# Mutating a nanobody against a plant serine hydrolase domain

The starting design is a 114-residue nanobody set against a serine hydrolase domain-containing protein from flowering plants (Mesangiospermae). All structures and outcomes here are computed predictions, not measurements.

Target: MEGENGKKLKILCLHGFRTSGSFLKKQISKWDPSIFTQFDMVFPDGKYPAGGKSDIEGIFPPPYFEWFQFEKDFTVYFNLEECISYLCEYITANGPFDGFLGFSQGATLSALLIGYQAQGKLLKEHPPIKFLISISGCKFRNPSICDVAYKDTIKAKSVHFIGEKDWLKLPSEDLTSAFDKPLIIRHPQGHTVPRLDEVATSQLRKWITEEVLCQPKVGISVCEHETDHEEKKSEKGTKLEPCGTNQDKGVNGVEINKGSETVEVAQA

Starting nanobody: QVQLQESGGGLVQAGGSLRLSCAASGSDFSSSAMGWYRQAPGKQREFVAISHQRVELYAGSVKGRFTISRDNAKNTVYLQMNSLEPEDTAVYYCNVQTTIGDYWGQGTQVTVSA

The two are predicted to dock like this:
């Protein structure tokens, strides 16, 4: 790893249930290559071989992996403590990591690790994880976990990709409430790592530039992307919501508690 | 050439029951999420129920009244709809969600009269 002025930020990328690190890498590679030019991304495989058939069989070559197993309405888990230990060992051995990216089960685990770290429950000697890129992630629902991991607002920067037709849409929206000032990028697809249109790509690039790459410094607080954003961040390092006056409706703190109850889901 | 074929829609009085079926062909979806969405006139398509692995999930508005079930050997998902209300009137779409994309049926009309 470069250690100084040329240092890239390091992202740990966690795949979905019964897929693989290689598959997630392939899916992310379809996003505009300029998005992650300043990052080193690492795509490990889950600790356990898939215990059953994968929905990508015949589309992407095996092997396939699971992080942990689950049943019921996502309140009963198997191998979760072992999975958490495995990930903490991996992070210690291959870190430090600046942020996480995850899809589905992987996003759910990523948010859990950040929440637990913030509560002093794990990764105590690892620098704080600075950001999360969540694709279809949700909260763990068992009270022994969620009453700890999501107890206090998580300060890591976060962007959440939420599919309008994803069966995890409402649980993914609920996850955003655990984070301070989350960015929500919606897409028209279902439960998948989406292809990004130009609007979504632009939103993600802006968020990376303004919230991830740019850090206020003493005496300087201006951060600009090469693409010259029309809107400038606060110069004093005071953290502002992205475009405070331009904040979208349905933002953080406004949950959809509508005619349907919160859909509480196990990661499939 | 995946196809999803819904059946079982129709007209029913409030308080009645209907059972929807969706037979999938062209691929084995036993490891995929299969379920139902609905769309009332002038509204967005909304989630109803899904079955994935050993997990079944429902929209809050139908929980306790609707039951999803599935027969993987027949590549088929079912929706038992009890205690139907006029607000359940919609086109019901079968849906399969895989990690790489979605499949949709053509929809079946359910109309619940007062």
């Amino acid at each position: 790893m470069e250690g100084e002025n040329g240092k890239k930020l390091k992202i740990l990328c966690l795949h979905g249930f019964r897929t693989s690190g290689s598959f997630l890498k392939k899916q992310i590679s379809k996003w505009d290559p300029s998005i992650f030019t300043q990052f080193d991304m690492v795509f490990p495989d889950g600790k356990y071989p898939a215990g059953g058939k994968s929905d990508i069989e015949g589309i992407f070559p095996p092997p396939y992996f699971e992080w942990f197993q689950f049943e019921k309405d996502f309140t009963v888990y198997f191998n979760l403590e072992e999975c958490i230990s495995y990930l903490c060992e991996y992070i210690t051995a291959n870190g430090p990591f600046d942020g996480f990216l995850g899809f589905s089960q992987g996003a759910t685990l990523s948010a859990l690790l950040i929440g637990y770290q913030a509560q002093g429950k794990l990764l105590k000697e690892h620098p704080p994880i600075k950001f999360l890129i969540s694709i279809s992630g949700c909260k763990f629902r068992n009270p022994s976990i969620c009453d700890v991991a999501y107890k206090d607002t998580i300060k890591a920067k976060s962007v959440h990709f939420i599919g309008e037709k994803d069966w995890l849409k409402l649980p993914s929206e609920d996850l955003t409430s655990a984070f301070d000032k989350p960015l929500i990028i919606r897409h028209p697809q279902g439960h998948t790592v989406p292809r990004l249109d130009e609007v979504a790509t632009s939103q993600l690039r802006k968020w990376i530039t303004e919230e991830v790459l740019c850090q206020p410094k003493v005496g300087i607080s201006v951060c600009e992307h090469e693409t010259d954003h029309e809107e400038k961040k606060s110069e004093k390092g005071t953290k502002l919501e992205p475009c405070g006056t331009n904040q979208d409706k349905g933002v953080n703190g406004v949950e959809i508690n509508k005619g349907s109850e919160t859909v509480e889901v196990a990661q499939a | 050439q995946v196809q999803l074929q819904e059946s079982g829609g129709g007209l029913v009085q409030a308080g009645g029951s209907l059972r929807l079926s969706c037979a999938a062909s062209g691929s084995d979806f036993s490891s995929s999420a299969m379920g139902w969405y609905r769309q009332a006139p002038g509204k967005q398509r909304e989630f109803v129920a899904i079955s994935h692995q050993r997990v079944e999930l429902y929209a809050g508005s139908v929980k306790g009244r609707f039951t999803i079930s599935r027969d993987n050997a027949k590549n088929t998902v079912y929706l038992q709809m009890n205690s139907l209300e006029p607000e359940d009137t919609a086109v019901y779409y079968c849906n399969v969600q895989t990690t790489i994309g979605d499949y949709w049926g053509q929809g079946t009309q359910v109309t619940v009269s007062a």

Numbering is sequential along each chain, not by an antibody scheme. The nanobody's Ala33, Ile50, His52, Leu57 and Gln97 surround Trp167, on a target loop. CDR1 meets the target's Lys53, CDR2 reaches its Phe70 and Glu71, and CDR3 lies against its Phe23, Asp55 and Ile59. Each variant is built on the best design so far and compared with it.

1. Glu56Thr and Leu57Met alter CDR2, where Glu56 has no steady contact and Leu57 rests on the target's Trp167 and Val265. Is binding preserved? Prediction: preserved and improved, so both mutations are kept. The pose shifts, Met57 stays on Trp167, Thr56 grazes the target's Lys72, and the binder's Ser31 gains a hydrogen bond to the target's Lys53 backbone. Flexible methionine may let the loop settle better, though neither mutation is tested alone.

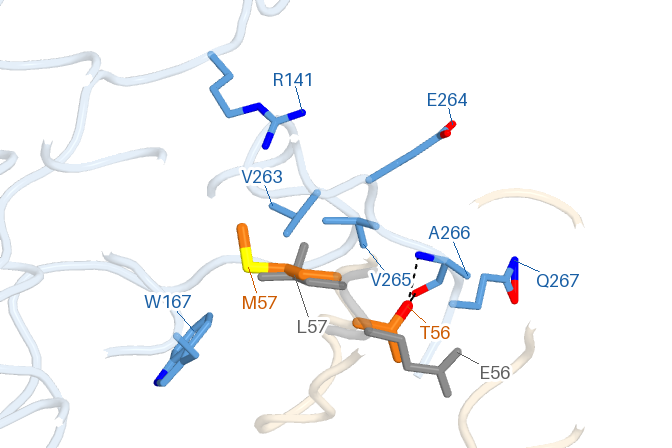
Leu57Met and Glu56Thr near the target's Trp167 and Val265, with old side chains gray, new ones orange and target residues blue. The close-ups each come from a single predicted structure, whose polar contacts are dashed; the text goes by what most predictions agree on, which may be fewer bonds.

2. Tyr58His changes a CDR2 residue with no steady contact, while Asp102Trp replaces a CDR3 hydrogen bond partner of the target's Gly190 backbone. Will the target be bound less tightly? Prediction: yes, far less tightly. No reliable arrangement of the complex emerges, so there are no new contacts to read. Tryptophan may be too bulky for the site.

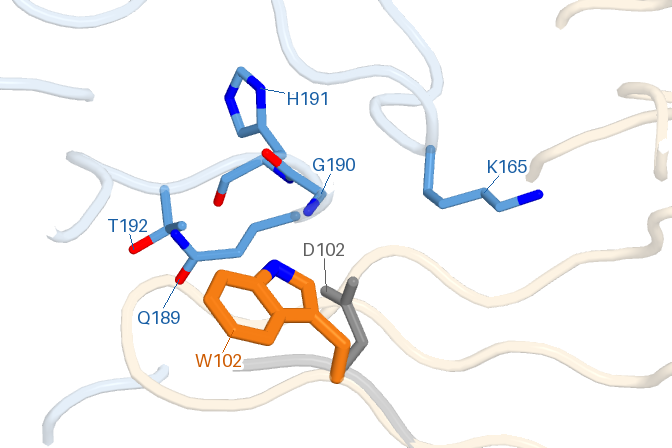
Asp102Trp near the target's Gly190 and His191, laid onto the earlier design's pose.

3. Next come Ala33Tyr, Thr99Lys and Asp102Asn. Ala33 touches the target's Trp167, and Asp102 bonds to its Gly190. Thr99 nestles against its Phe23, Ile56 and Phe103 and hydrogen-bonds to its Asp55 and Thr192. Do these mutations improve binding, or are they a liability? Prediction: a severe liability, with no dependable pose. Tyrosine and lysine may overfill spaces suited to small residues.

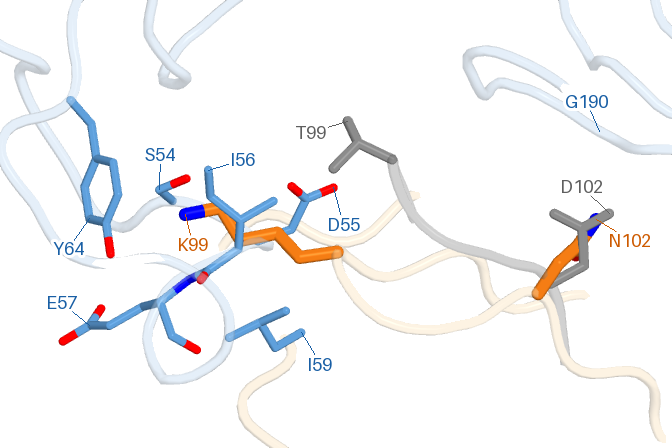
Thr99Lys and Asp102Asn near the target's Asp55, Ile56 and Gly190, laid onto the earlier design's pose.

4. Gln97Phe and Asp102Val both alter CDR3. Gln97 hydrogen-bonds to the target's backbone at Lys165, Trp167 and His191, as Asp102 does at Gly190. Does binding survive? Prediction: no, it is greatly reduced, and the nanobody finds no convincing placement. Neither new side chain can form hydrogen bonds, which probably leaves target backbone groups without partners.

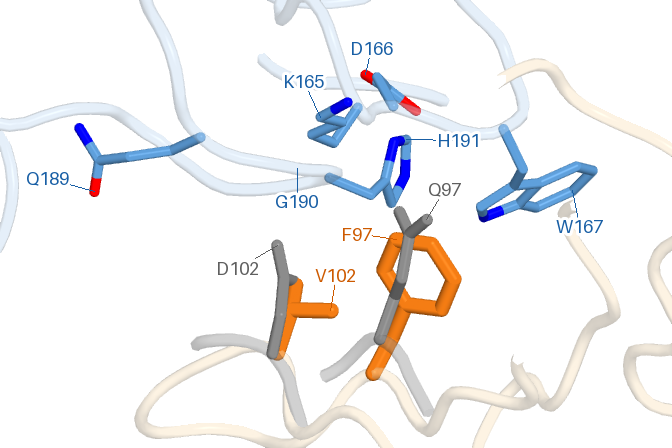
Gln97Phe and Asp102Val near the target's Lys165, Trp167 and His191, laid onto the earlier design's pose.

5. Ile50Trp enlarges a CDR2 contact with the target's Trp167, and Thr99Arg lengthens the residue lying among its Phe23, Ile56 and Phe103. Will binding be weaker? Prediction: yes, much weaker. Trp50 still meets Trp167, and Arg99 forms a salt bridge with the target's Asp55. But the pose moves, the binder's Ser31 loses its bond to Lys53, and both Arg99 and Ile100 are off the target's Phe23. The added bulk seems to cost more than the salt bridge returns.

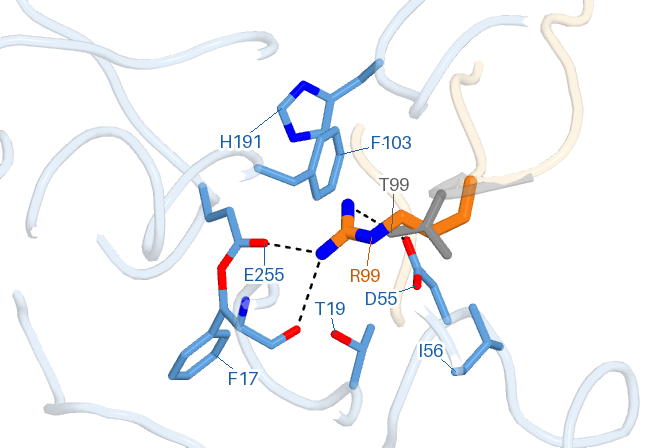
Thr99Arg among the target's Phe17, Asp55, Ile56 and Phe103.

6. This variant combines Ser31Thr, Ala59Tyr and Asp102Pro. Ser31 bonds to the target's Lys53 backbone, Ala59 has no steady partner, and Asp102 bonds to the target's Gly190. Is the combination a help or a liability? Prediction: a major liability, leaving the pose uncertain. Proline may distort CDR3, but no contacts are available to check this.

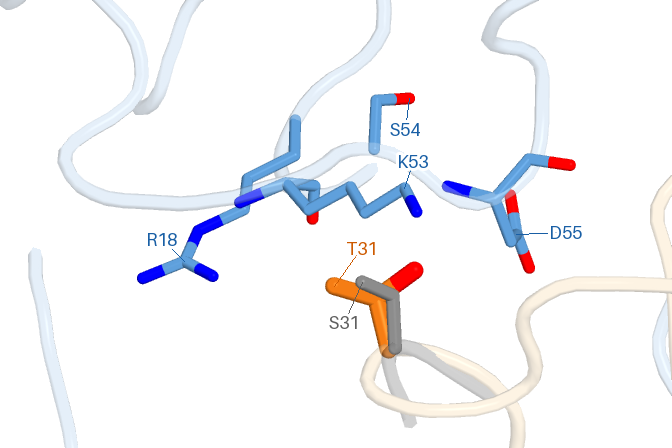
Ser31Thr near the target's Lys53 and Asp55, laid onto the earlier design's pose.

7. Ser31Gly removes the CDR1 side chain beside the target's Lys53, while Tyr58Ser and Gly101Asp change residues without steady contacts. Is binding preserved? Prediction: preserved and improved, and all three carry forward. Gly31 only skims the target's Lys53 and Asp55, and Ser58 and Asp101 find no lasting partner. The binder's Ile100 gains contact with the target's Ile56, while Asp102 loses its bond to Gly190. Better seating of CDR3 is possible, but the contacts do not clearly explain the gain.

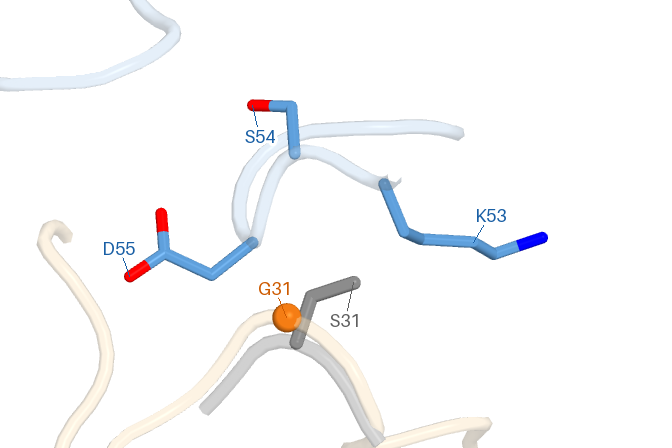
Ser31Gly beside the target's Lys53, Ser54 and Asp55.

8. His52Val replaces a CDR2 ring lying on the target's Trp167, and Thr98Lys a CDR3 residue touching its Asp55. Will the target be held less tightly? Prediction: yes, less tightly. Val52 still touches Trp167, and Lys98 makes a salt bridge with Asp55. However, the pose shifts, and the binder's Asp28, Thr99 and Ile100 lose contacts with the target's Lys53, Gln27 and Ile56, respectively. Again, a new charge pair apparently fails to offset losses nearby.

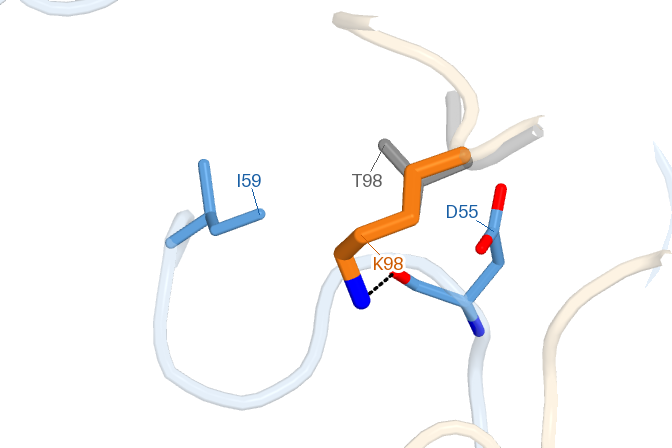
Thr98Lys near the target's Asp55 and Ile59, with the old binder laid onto the new pose.

9. Now come Gly31Asp, His52Tyr and Gln53Val. Gly31 hardly reaches the target, His52 lies on its Trp167, and Gln53 touches its Phe17 and hydrogen-bonds to its Arg18. Do they improve binding, or are they a liability? Prediction: they improve it, and all three are kept. Asp31 forms a salt bridge with Arg18, Tyr52 spans the target's Phe70 and Trp167, and Val53 makes only glancing contact. In the shifted pose, the binder's Ser32 bonds to the target's Asp55 in place of Thr99's side chain, and Asp28 loses its salt bridge to Lys53. The new charge pair and broader aromatic contact plausibly outweigh the losses.

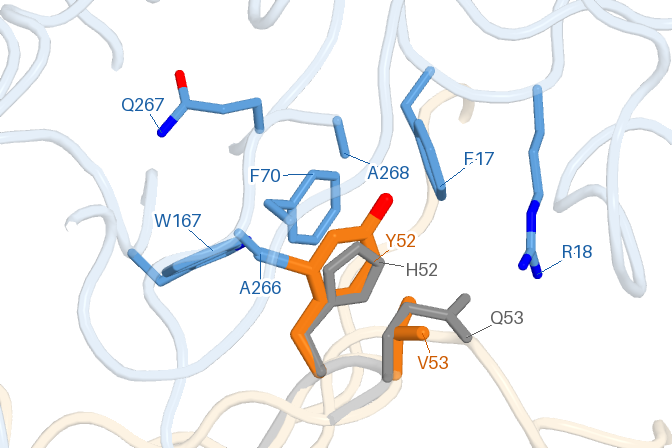
His52Tyr and Gln53Val near the target's Phe17, Arg18, Phe70 and Trp167, with the old binder laid onto the new pose.

10. Tyr52His and Ser58Tyr restore earlier residues, alongside Thr99Val. Tyr52 spans the target's Phe70 and Trp167, Ser58 has no steady contact, and Thr99 touches the target's Asp55 and Phe103. Is binding preserved? Prediction: yes, essentially preserved, though the variant is not adopted. His52 loses Phe70, and Tyr58 brushes the target's Glu264 and Val265. Val99 keeps the backbone hydrogen bonds to the target's Asp55 and Thr192, suggesting that threonine's shape matters more here than its hydroxyl.

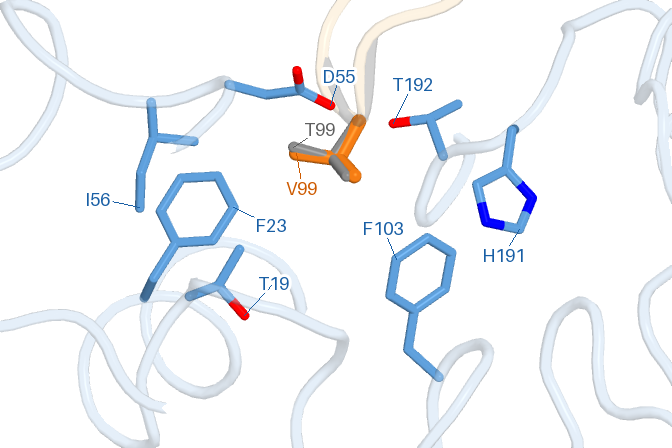
Thr99Val among the target's Asp55, Phe103 and Thr192.

11. Ile50Phe, Tyr52Leu and Arg54Ser all fall in CDR2. Ile50 and Tyr52 rest on the target's Trp167, Tyr52 also meets its Phe70, and Arg54 forms a salt bridge with its Glu71. Will binding be looser? Prediction: yes, looser. Phe50 and Leu52 keep the same partners in a shifted pose, but Ser54 only grazes Glu71. The lost salt bridge is a likely cause, although the larger residue at 50 may contribute.

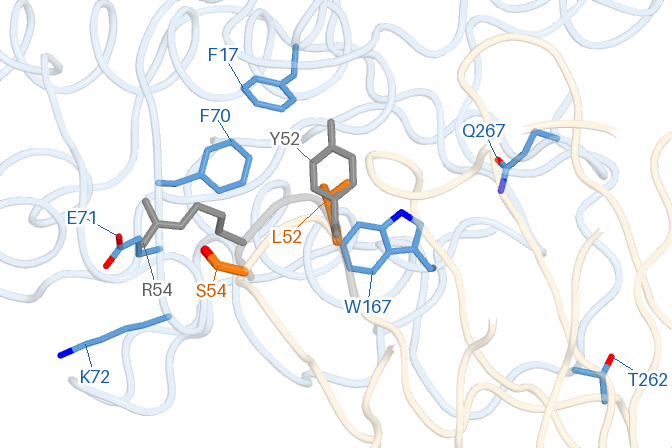
Tyr52Leu and Arg54Ser near the target's Phe70, Glu71 and Trp167.

12. Ala33Ser and Tyr52Phe alter neighbors of the target's Trp167, while Val55Glu replaces a residue lying along its Phe70, Glu71 and Lys72. Do these help binding or hurt it? Prediction: they hurt it badly. The nanobody moves, none of the new residues holds a steady contact, and the binder's Arg54 loses its salt bridge. Glu55 may be repelled by Glu71, and serine may suit the face of Trp167 poorly.

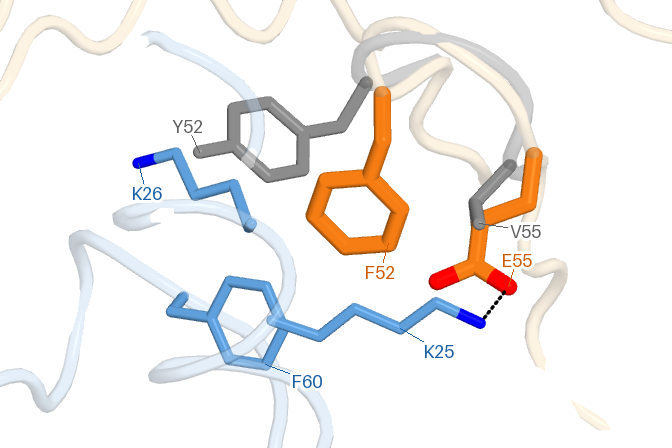
Val55Glu and Tyr52Phe with the target's Lys25, Lys26 and Phe60, the old binder laid onto the new pose.

13. Asp28Gln changes a CDR1 contact with the target's Lys53, and Arg54Lys changes the partner of its Glu71. Does binding hold up? Prediction: yes, it is essentially unchanged, and the best design so far stays. Gln28 hydrogen-bonds through its backbone to Lys53, while Lys54 keeps the salt bridge and adds a backbone bond to the target's Lys72. Either positive side chain seems to serve at 54.

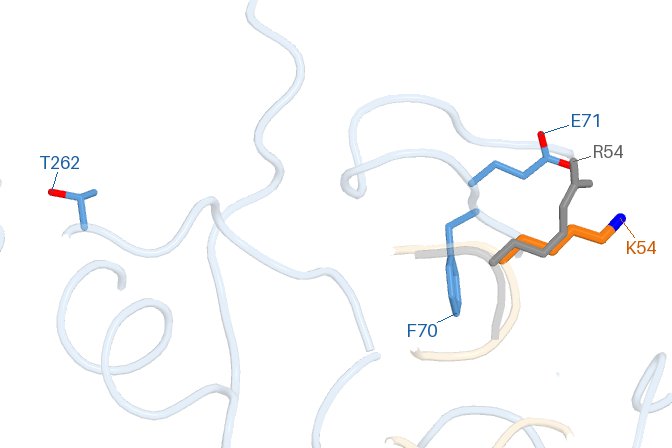
Arg54Lys beside the target's Phe70 and Glu71.

14. This variant carries Tyr52His, Thr56Glu and Thr99Ile. Tyr52 covers the target's Phe70 and Trp167, Thr56 has no steady partner, and Thr99 sits against the target's Asp55 and Phe103. Will the target be bound less tightly? Prediction: yes, less tightly. His52 gives up Phe70, Glu56 makes a backbone bond to the target's Lys72, and Ile99 also reaches its Phe23. The contacts offer no clear explanation. Since His52 was tolerated in variant 10, suspicion falls on the charge at 56 or the extra bulk at 99.

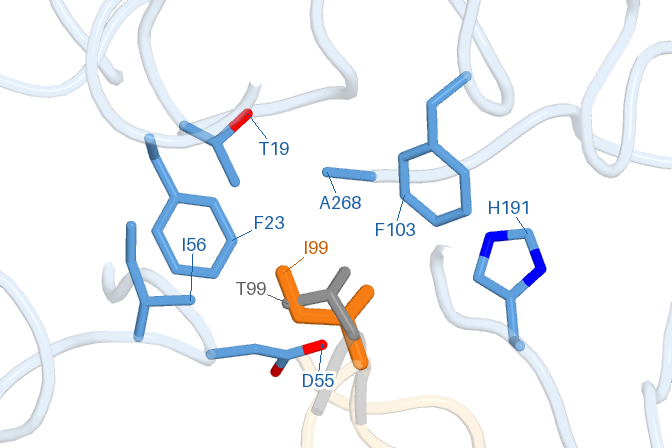
Thr99Ile among the target's Phe23, Asp55 and Phe103.

15. Tyr52Phe, Met57Leu and Ser58Leu alter CDR2, where Tyr52 and Met57 both touch the target's Trp167 and Ser58 has no steady contact. Do they improve binding, or are they a liability? Prediction: neither; they are about neutral and are not kept. Phe52 meets the target's Phe17, Phe70 and Trp167, Leu57 its Asp73, Phe74 and Trp167, and Leu58 stays free. Tyrosine's hydroxyl looks dispensable, which points to Ala33Ser or Val55Glu as the trouble in variant 12.

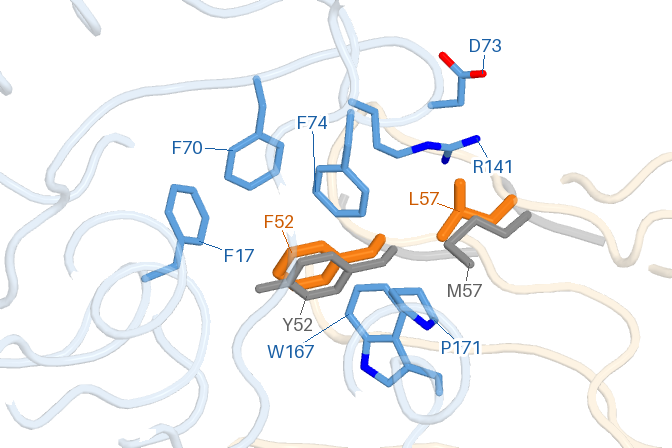
Met57Leu and Tyr52Phe near the target's Phe70, Phe74 and Trp167.

The best design overall is variant 9, with a confidently modelled interface and far better predicted binding than the start. It carries Ser31Asp, His52Tyr, Gln53Val, Glu56Thr, Leu57Met, Tyr58Ser and Gly101Asp.

Final nanobody: QVQLQESGGGLVQAGGSLRLSCAASGSDFSDSAMGWYRQAPGKQREFVAISYVRVTMSAGSVKGRFTISRDNAKNTVYLQMNSLEPEDTAVYYCNVQTTIDDYWGQGTQVTVSA

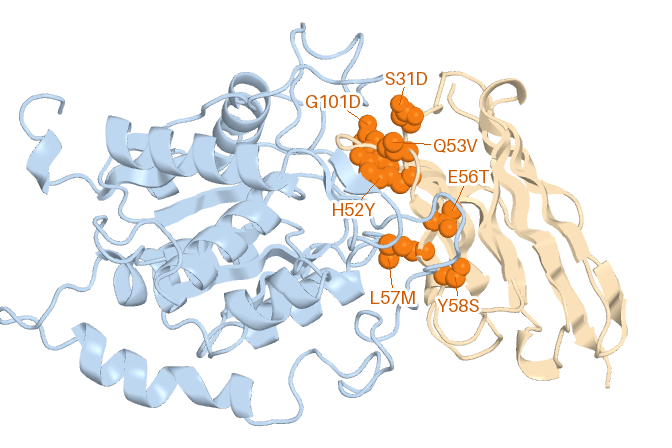
The final complex, with the target pale blue, the binder pale orange and side chains that differ from the start as orange spheres.

What does this target want? Because the mutations came in groups, the rules are inferences. The predictions favor surrounding its Trp167 with a small residue at binder position 33, moderately sized hydrophobic ones at 50 and 57, and a ring at 52, with Tyr37 and Gln97 hydrogen-bonding to the target's backbone. They also favor charge pairs, with Asp31 facing the target's Arg18 and arginine or lysine at 54 facing its Glu71, next to a nonpolar Val55. In CDR3, they favor compact threonine or valine at 99, and Ile100 against the target's Phe23, Ile56 and Ile59.

The predictions argue against aromatic bulk at binder positions 33, 50 and 97, long positive side chains at 98 and 99, and negative charge at 55. Asp102 is also safest left alone: its target contact proves dispensable, yet every variant replacing it is predicted to bind far worse.